The target is a bacterial bAvd-like domain-containing protein.

Target sequence: MSLDKLQVYTKTSDYMCWLFPITTAFPKAQRFVLAQRIENTVLSIIECIIESNASRQKVPLIRQALTKLEVLQVLMRFAKDQRFVSLKQYEISSQRLAEIGRLLGGWMRQARQHESRSNPHAQSKPLGGQFGNPG

Starting nanobody, numbered sequentially along the chain: QVQLVETGGGLVQAGGSLRLSCATSGFISYFSKTGWYRQAPGKERELVASITSDDTTKYADSVKGRFTISRDNAKNTISLEMNSLKPDDTAVYYCNIKSLIYDDGDNWGQGTQVTVSS

In silico complex, binder last:
Amino acid sequence: MSLDKLQVYTKTSDYMCWLFPITTAFPKAQRFVLAQRIENTVLSIIECIIESNASRQKVPLIRQALTKLEVLQVLMRFAKDQRFVSLKQYEISSQRLAEIGRLLGGWMRQARQHESRSNPHAQSKPLGGQFGNPG
Amino acid sequence: QVQLVETGGGLVQAGGSLRLSCATSGFISYFSKTGWYRQAPGKERELVASITSDDTTKYADSVKGRFTISRDNAKNTISLEMNSLKPDDTAVYYCNIKSLIYDDGDNWGQGTQVTVSS
């Protein structure tokens, strides 16, 4: 699918464009640590989305994007606590990241359904230890 | 899968205090809302207090100023400090975590009974 037709890509790209002027305005000392980490995390999410769009096995990549989204929310909270991001900016960021998270979750559910259709024989097998429990 | 265990309920006289505790296990999304709900016999379950991952709190009008919700991330607990208890506070109190980004079922504990006598 073209990236410009993929809503999760468009929303994440728009978020990045909104965010980067804000992180550029961080105090100089924090730009090399916190701001850079925030920016790299957003870029990593975008990379996961692009790779997932090109992959037949999407679920692991979407899960990785969701994990990075959790990290990004924590980093934005740190920025708000340090007053590098205003309370209003943090609220906007949290709402936009939650929307991106819902889009990633929906995409993962769709990808799981398609993977099940592509391999119907594996679905019919009863498998013990199906959850990633060590042992 | 997140597990929730409520403790701290009991019988108390009006004007008294109780502290409810909700022990949690498993990963809790930073895109979630954690809260205490209560249900009196014959009534619908209602929100009492909620707290987000950034410690923003919300209270029902009926408990505002009397109840305090707090989170201890080191102990994985959500607490409800209940002061100036009234007979109208008698209910089963439930801890709940609701995801803002995952379309999964609600996570509820078994609840803990709070009874406030006159």

All structures here are computed, and the effect of each change is inferred from those predictions rather than measured.

## Step 1: Asp54Gln

The binder's Asp54, in CDR2, rests against target Tyr90. Does Asp54Gln give better predicted affinity than the starting design, our first template?

Prediction: No, poorer affinity. The variant has no reliable placement on the target. Glutamine gives up a negative charge near target Arg77 and offers little nonpolar surface in exchange, which may explain the loss.

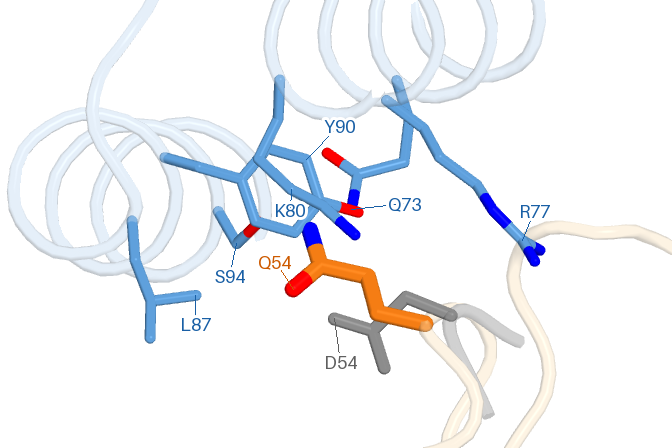
Asp54Gln laid onto the earlier pose, with the old side chain gray, the new one orange and target residues, including Arg77 and Tyr90, blue. Dashes in these pictures mark polar contacts in a single prediction; the description keeps to bonds found in a majority of the models.

## Step 2: Asp54Trp and Tyr102Gly

Asp54 meets target Tyr90, while Tyr102, in CDR3, lies against target Leu66. What do Asp54Trp and Tyr102Gly together mean for target engagement?

Prediction: Probably much stronger engagement, and this becomes the template. The binder shifts, with Trp54 covering target Tyr90 and Ser94 and Gly102 grazing target Arg109. Target Arg77 loses its hydrogen bond to the binder's Ser53 backbone, but also escapes the like charge of the binder's Arg71. A broad indole may suit this helical surface, and glycine may let CDR3 settle closer, though neither change can be credited alone.

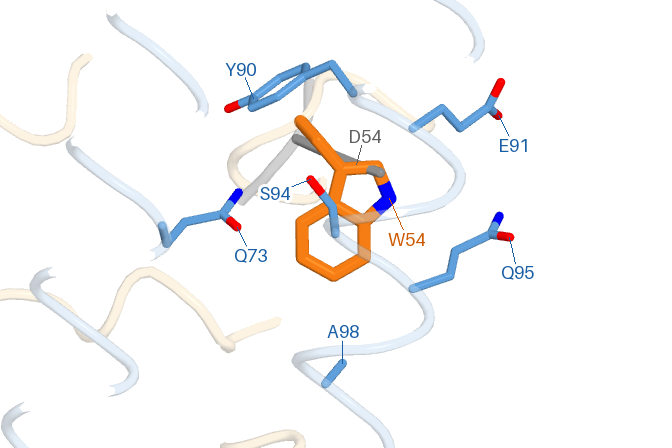
Asp54Trp near target Tyr90 and Ser94, with the old binder laid onto the new pose.

## Step 3: Phe31Val

Phe31, in CDR1, nestles among target Leu69, Glu70, Gln73, Leu97 and Ala98. Is Phe31Val a gain or a loss for predicted binding?

Prediction: Seemingly a large loss. No convincing complex emerges. Valine is also hydrophobic, but is probably too short to fill the space the phenyl ring occupies between the target's helices.

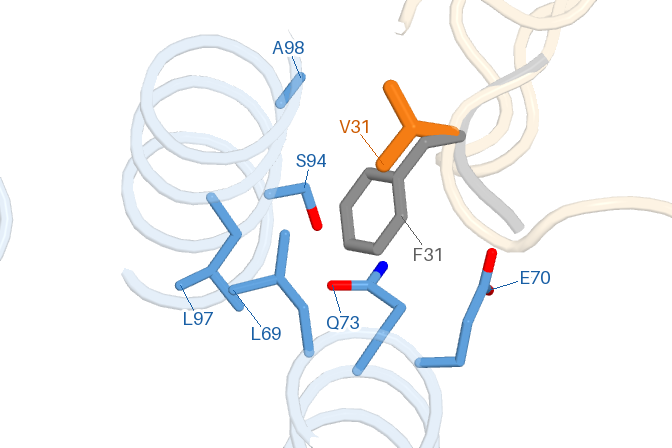
Phe31Val laid onto the earlier pose, among target Leu69, Gln73, Leu97 and Ala98.

## Step 4: Trp54Val and Thr56His

Trp54 lies on target Tyr90 and Ser94, whereas its CDR2 neighbour Thr56 has no consistent contact. Do Trp54Val and Thr56His improve on the template's predicted affinity?

Prediction: No, far poorer affinity. The binder's position becomes uncertain. Losing the indole's wide surface is a plausible cause, although His56 may contribute.

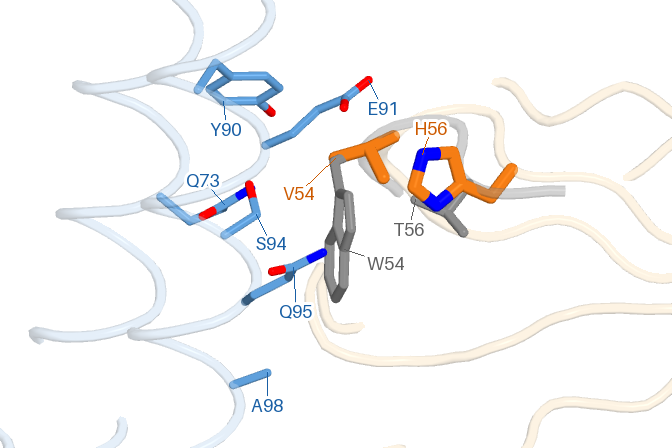
Trp54Val and Thr56His, with target Tyr90, Glu91 and Ser94.

## Step 5: Thr52Leu

Thr52, in CDR2, makes no lasting contact with the target. Predict the consequence of Thr52Leu for engagement.

Prediction: Probably weaker engagement. Leu52 finds no steady partner either, so the contacts do not explain the result. Threonine may help shape the loop that carries Trp54.

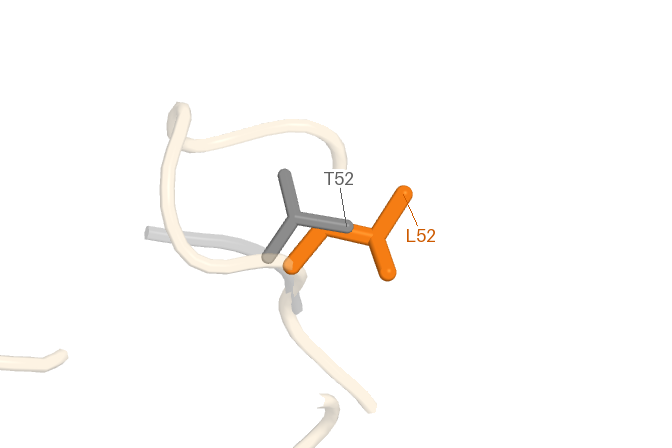
Thr52Leu, with no target residue close enough to be drawn.

## Step 6: Phe31Trp and Ser99Asn

Phe31 sits by target Leu69, Leu97 and Ala98, and Ser99, in CDR3, has no regular partner on the target. Does modelled binding gain or lose with Phe31Trp and Ser99Asn?

Prediction: Seemingly it loses heavily. The variant cannot be placed with confidence. Since the smaller valine also fares badly, position 31 may need a close fit that tryptophan overfills, but Asn99 could share the blame.

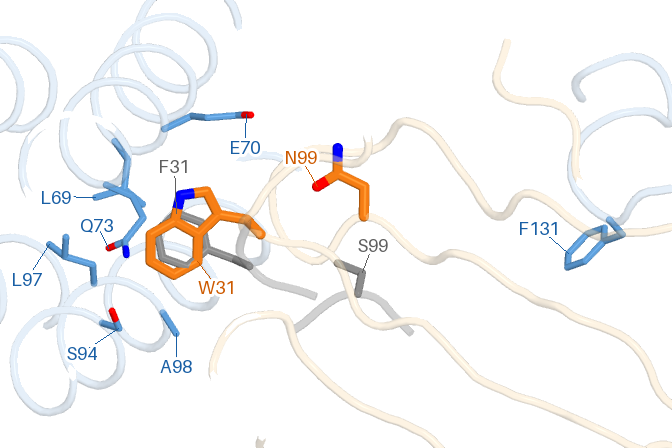
Phe31Trp and Ser99Asn, with target Leu69, Gln73, Leu97 and Ala98.

## Step 7: Trp54Ile and Leu100Ile

Trp54 covers target Tyr90 and Ser94, and Leu100, in CDR3, only brushes target Ala98 and Arg102. Do Trp54Ile and Leu100Ile raise predicted affinity above the template's?

Prediction: No, affinity is far poorer. Ile54 keeps target Ser94 but misses Tyr90. Ile100 settles against target Gly101 and Arg102, and the binder's Asp103 gains a salt bridge to target Arg112, yet these additions do not compensate. Alongside the valine result, this suggests that a small branched side chain cannot replace Trp54, though both tests include a second change.

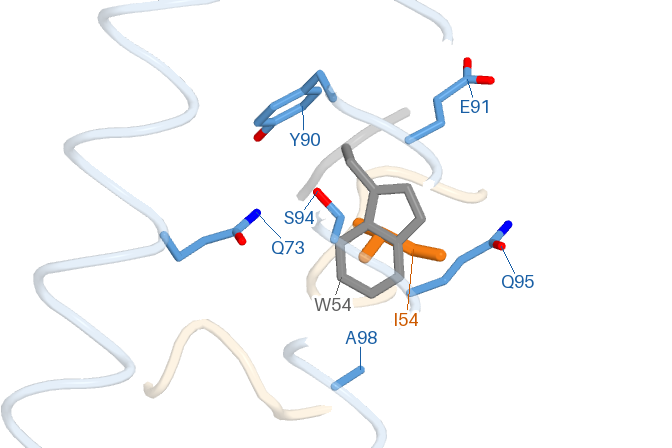
Trp54Ile beside target Tyr90 and Ser94.

## Step 8: Phe27Leu and Leu100Ser

Phe27, in CDR1, leans on target Glu70, while Leu100 skims target Ala98 and Arg102. How should Phe27Leu and Leu100Ser affect engagement?

Prediction: Probably much weaker engagement. No dependable pose is found. Both changes remove nonpolar bulk that may support the binding loops, and their effects cannot be separated.

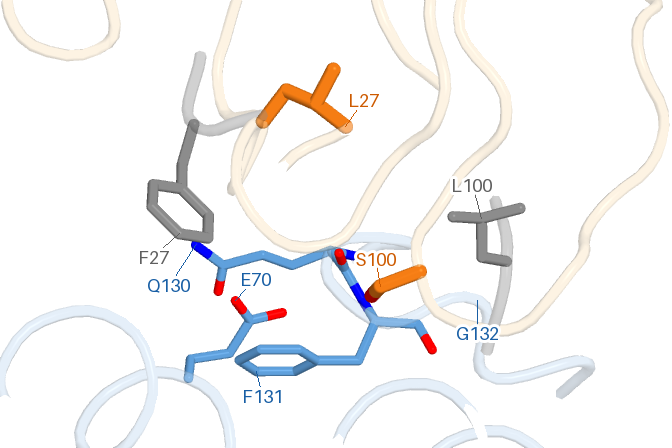
Leu100Ser and Phe27Leu laid onto the earlier pose, with target Glu70 and Phe131.

## Step 9: Phe27Ser and Phe31Ile

Both phenylalanines touch target Glu70, and Phe31 also reaches target Leu69, Gln73, Leu97 and Ala98. Are Phe27Ser and Phe31Ile a gain or a loss for predicted binding?

Prediction: Seemingly a large loss. The arrangement of the complex is left unresolved. Isoleucine, like valine, probably cannot reproduce the flat ring at position 31, and Ser27 may further unsettle CDR1.

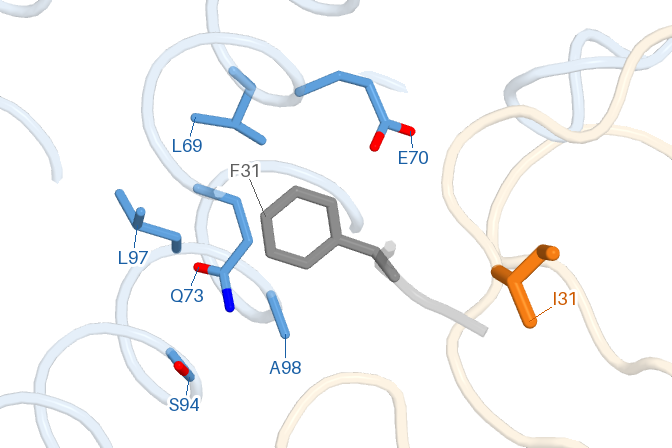
Phe31Ile laid onto the earlier pose, among target Leu69, Glu70, Leu97 and Ala98.

## Step 10: Ser29Tyr and Asp103Gly

Ser29, in CDR1, hydrogen-bonds to target Glu70, and Asp103, in CDR3, lightly touches target Arg109, Gly132 and Asn133. Do Ser29Tyr and Asp103Gly give better predicted affinity than the template has?

Prediction: No, much poorer affinity. The binder finds no clear seat. Tyrosine probably cannot put its hydroxyl where serine does, and glycine removes an acid from an arginine-rich neighbourhood. Either could be responsible.

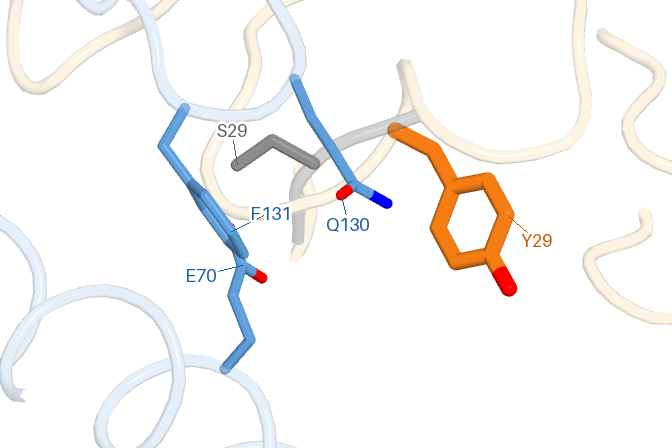
Ser29Tyr laid onto the earlier pose, near target Glu70, Gln130 and Phe131.

## Step 11: Ser53Ile

Ser53, in CDR2, makes only glancing contact with target Tyr90. Predict what Ser53Ile does to engagement.

Prediction: Probably far weaker engagement. The modelled placement is no longer trustworthy. So light a contact hardly explains this, but a bulky branched residue may crowd the interface or distort the turn beside Trp54.

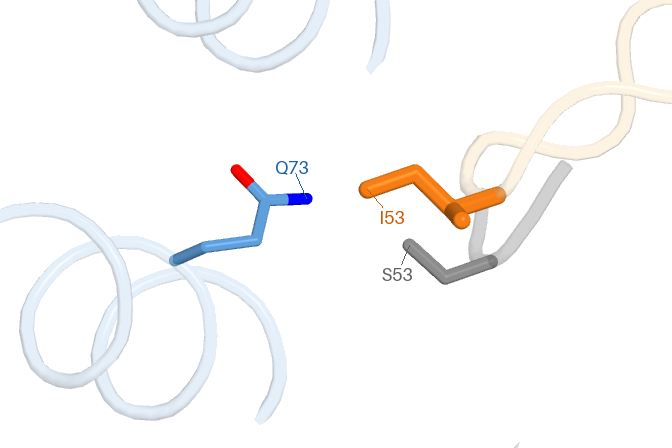
Ser53Ile next to target Gln73.

## Step 12: Asp104Pro

Asp104, in CDR3, has no steady contact with the target. Would you expect Asp104Pro to be a gain or a loss for binding?

Prediction: Seemingly a gain, and Pro104 joins the template. The proline itself only grazes target Arg109. Elsewhere, the binder's Ile101 picks up target Leu66 and Glu70, and Trp54 adds target Glu91. Proline restricts the backbone, so it may hold CDR3 in a shape that seats the whole binder better.

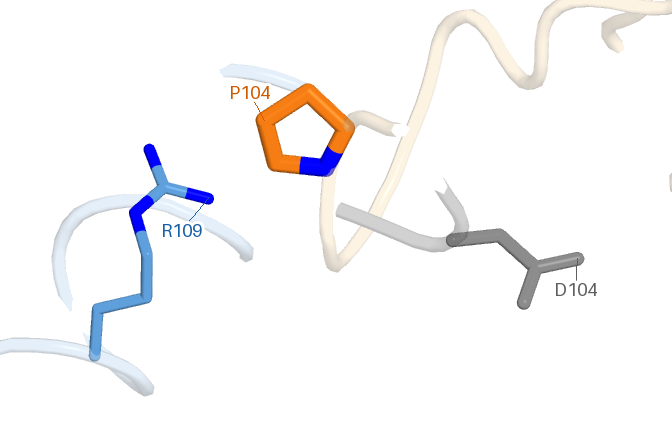
Asp104Pro near target Arg109, with the old binder laid onto the new pose.

## Step 13: Lys98Ile and Asp106Glu

Lys98 and Asp106 belong to CDR3, and neither touches the target consistently. Do Lys98Ile and Asp106Glu improve predicted affinity over the new template?

Prediction: No, far poorer affinity. No well-defined complex results. With no direct contact to lose at either position, the cause may lie in how the loop folds.

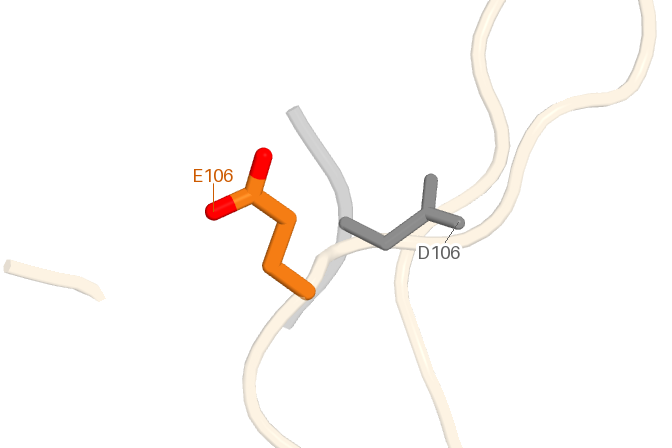
Asp106Glu laid onto the earlier pose, with no target residue near enough to be drawn.

## Step 14: Asp106Glu

The template's Asp106 has no regular target partner. What follows for engagement from Asp106Glu alone?

Prediction: Probably no change, so the template keeps Asp106. Glu106 preserves the charge and likewise makes no steady contact. This points to Lys98Ile, alone or in combination, as the source of the previous loss.

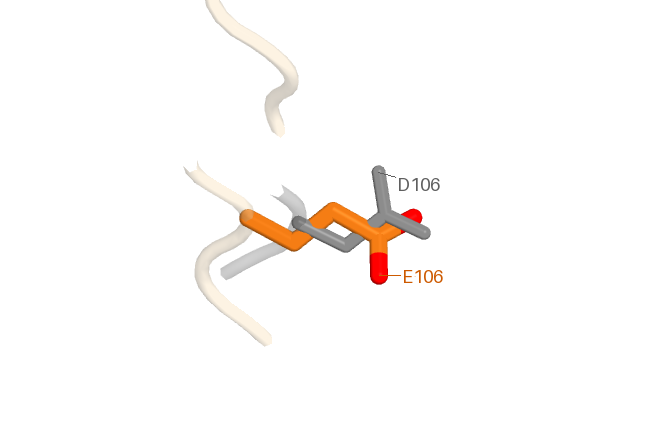
Asp106Glu, with no target residue within drawing range.

## Step 15: Phe27Trp

In the current template, Phe27 just brushes target Glu70. Is Phe27Trp a gain or a loss for predicted binding?

Prediction: Seemingly a loss. Trp27 presses more fully against target Glu70, but the binder's Ile101 loses its contact with that residue. The larger ring may disturb how CDR1 and CDR3 share this spot.

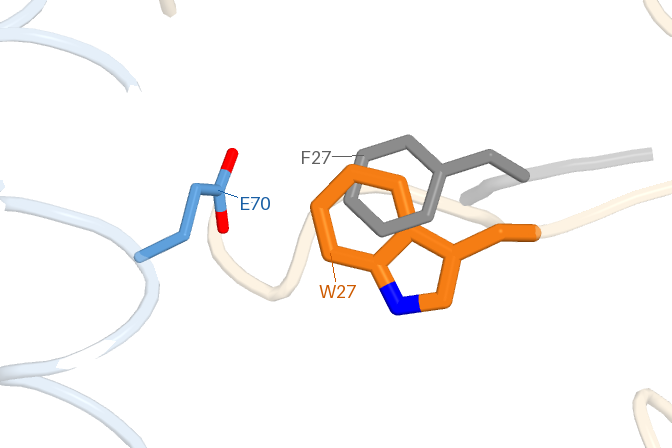
Phe27Trp beside target Glu70.

## What the target wants

The best design comes from step 12 and carries Asp54Trp, Tyr102Gly and Asp104Pro. It is predicted to bind far better than the starting nanobody, with moderate confidence in the modelled interface.

Final sequence: QVQLVETGGGLVQAGGSLRLSCATSGFISYFSKTGWYRQAPGKERELVASITSWDTTKYADSVKGRFTISRDNAKNTISLEMNSLKPDDTAVYYCNIKSLIGDPGDNWGQGTQVTVSS

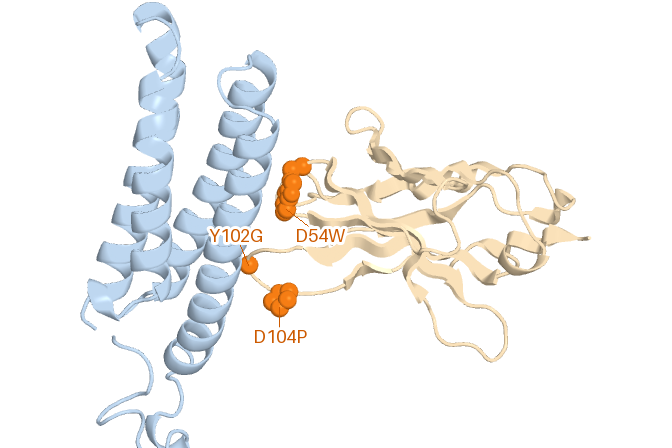
The whole final complex, with the target pale blue, the binder pale orange and side chains that differ from the start as orange spheres.

The predictions favor a binder that lays aromatic side chains across the target's helices. In CDR1, Phe31 fits among target Leu69, Glu70, Gln73, Leu97 and Ala98, and Tyr30 covers target Glu70, Gln73 and Val74. The small Ser29 and the backbone of Tyr30 both hydrogen-bond to target Glu70. In CDR2, the favored residue at position 54 is a broad tryptophan, spread over target Tyr90, Glu91, Ser94 and Gln95.

In CDR3, they favor the hydrophobic Ile101 against target Leu66, Glu70, Ala98 and Gly101, followed by Gly102, whose backbone hydrogen-bonds to target Gly101 and Arg109. The acidic Asp103 pairs with target Arg112, and Pro104 probably steadies the loop.

The predictions argue against resizing Phe31, adding bulk at positions 27, 52 or 53 and, less directly, shrinking Trp54 or replacing Lys98 with isoleucine. Residues with little target contact can still matter, and a new contact is no assurance of better predicted binding.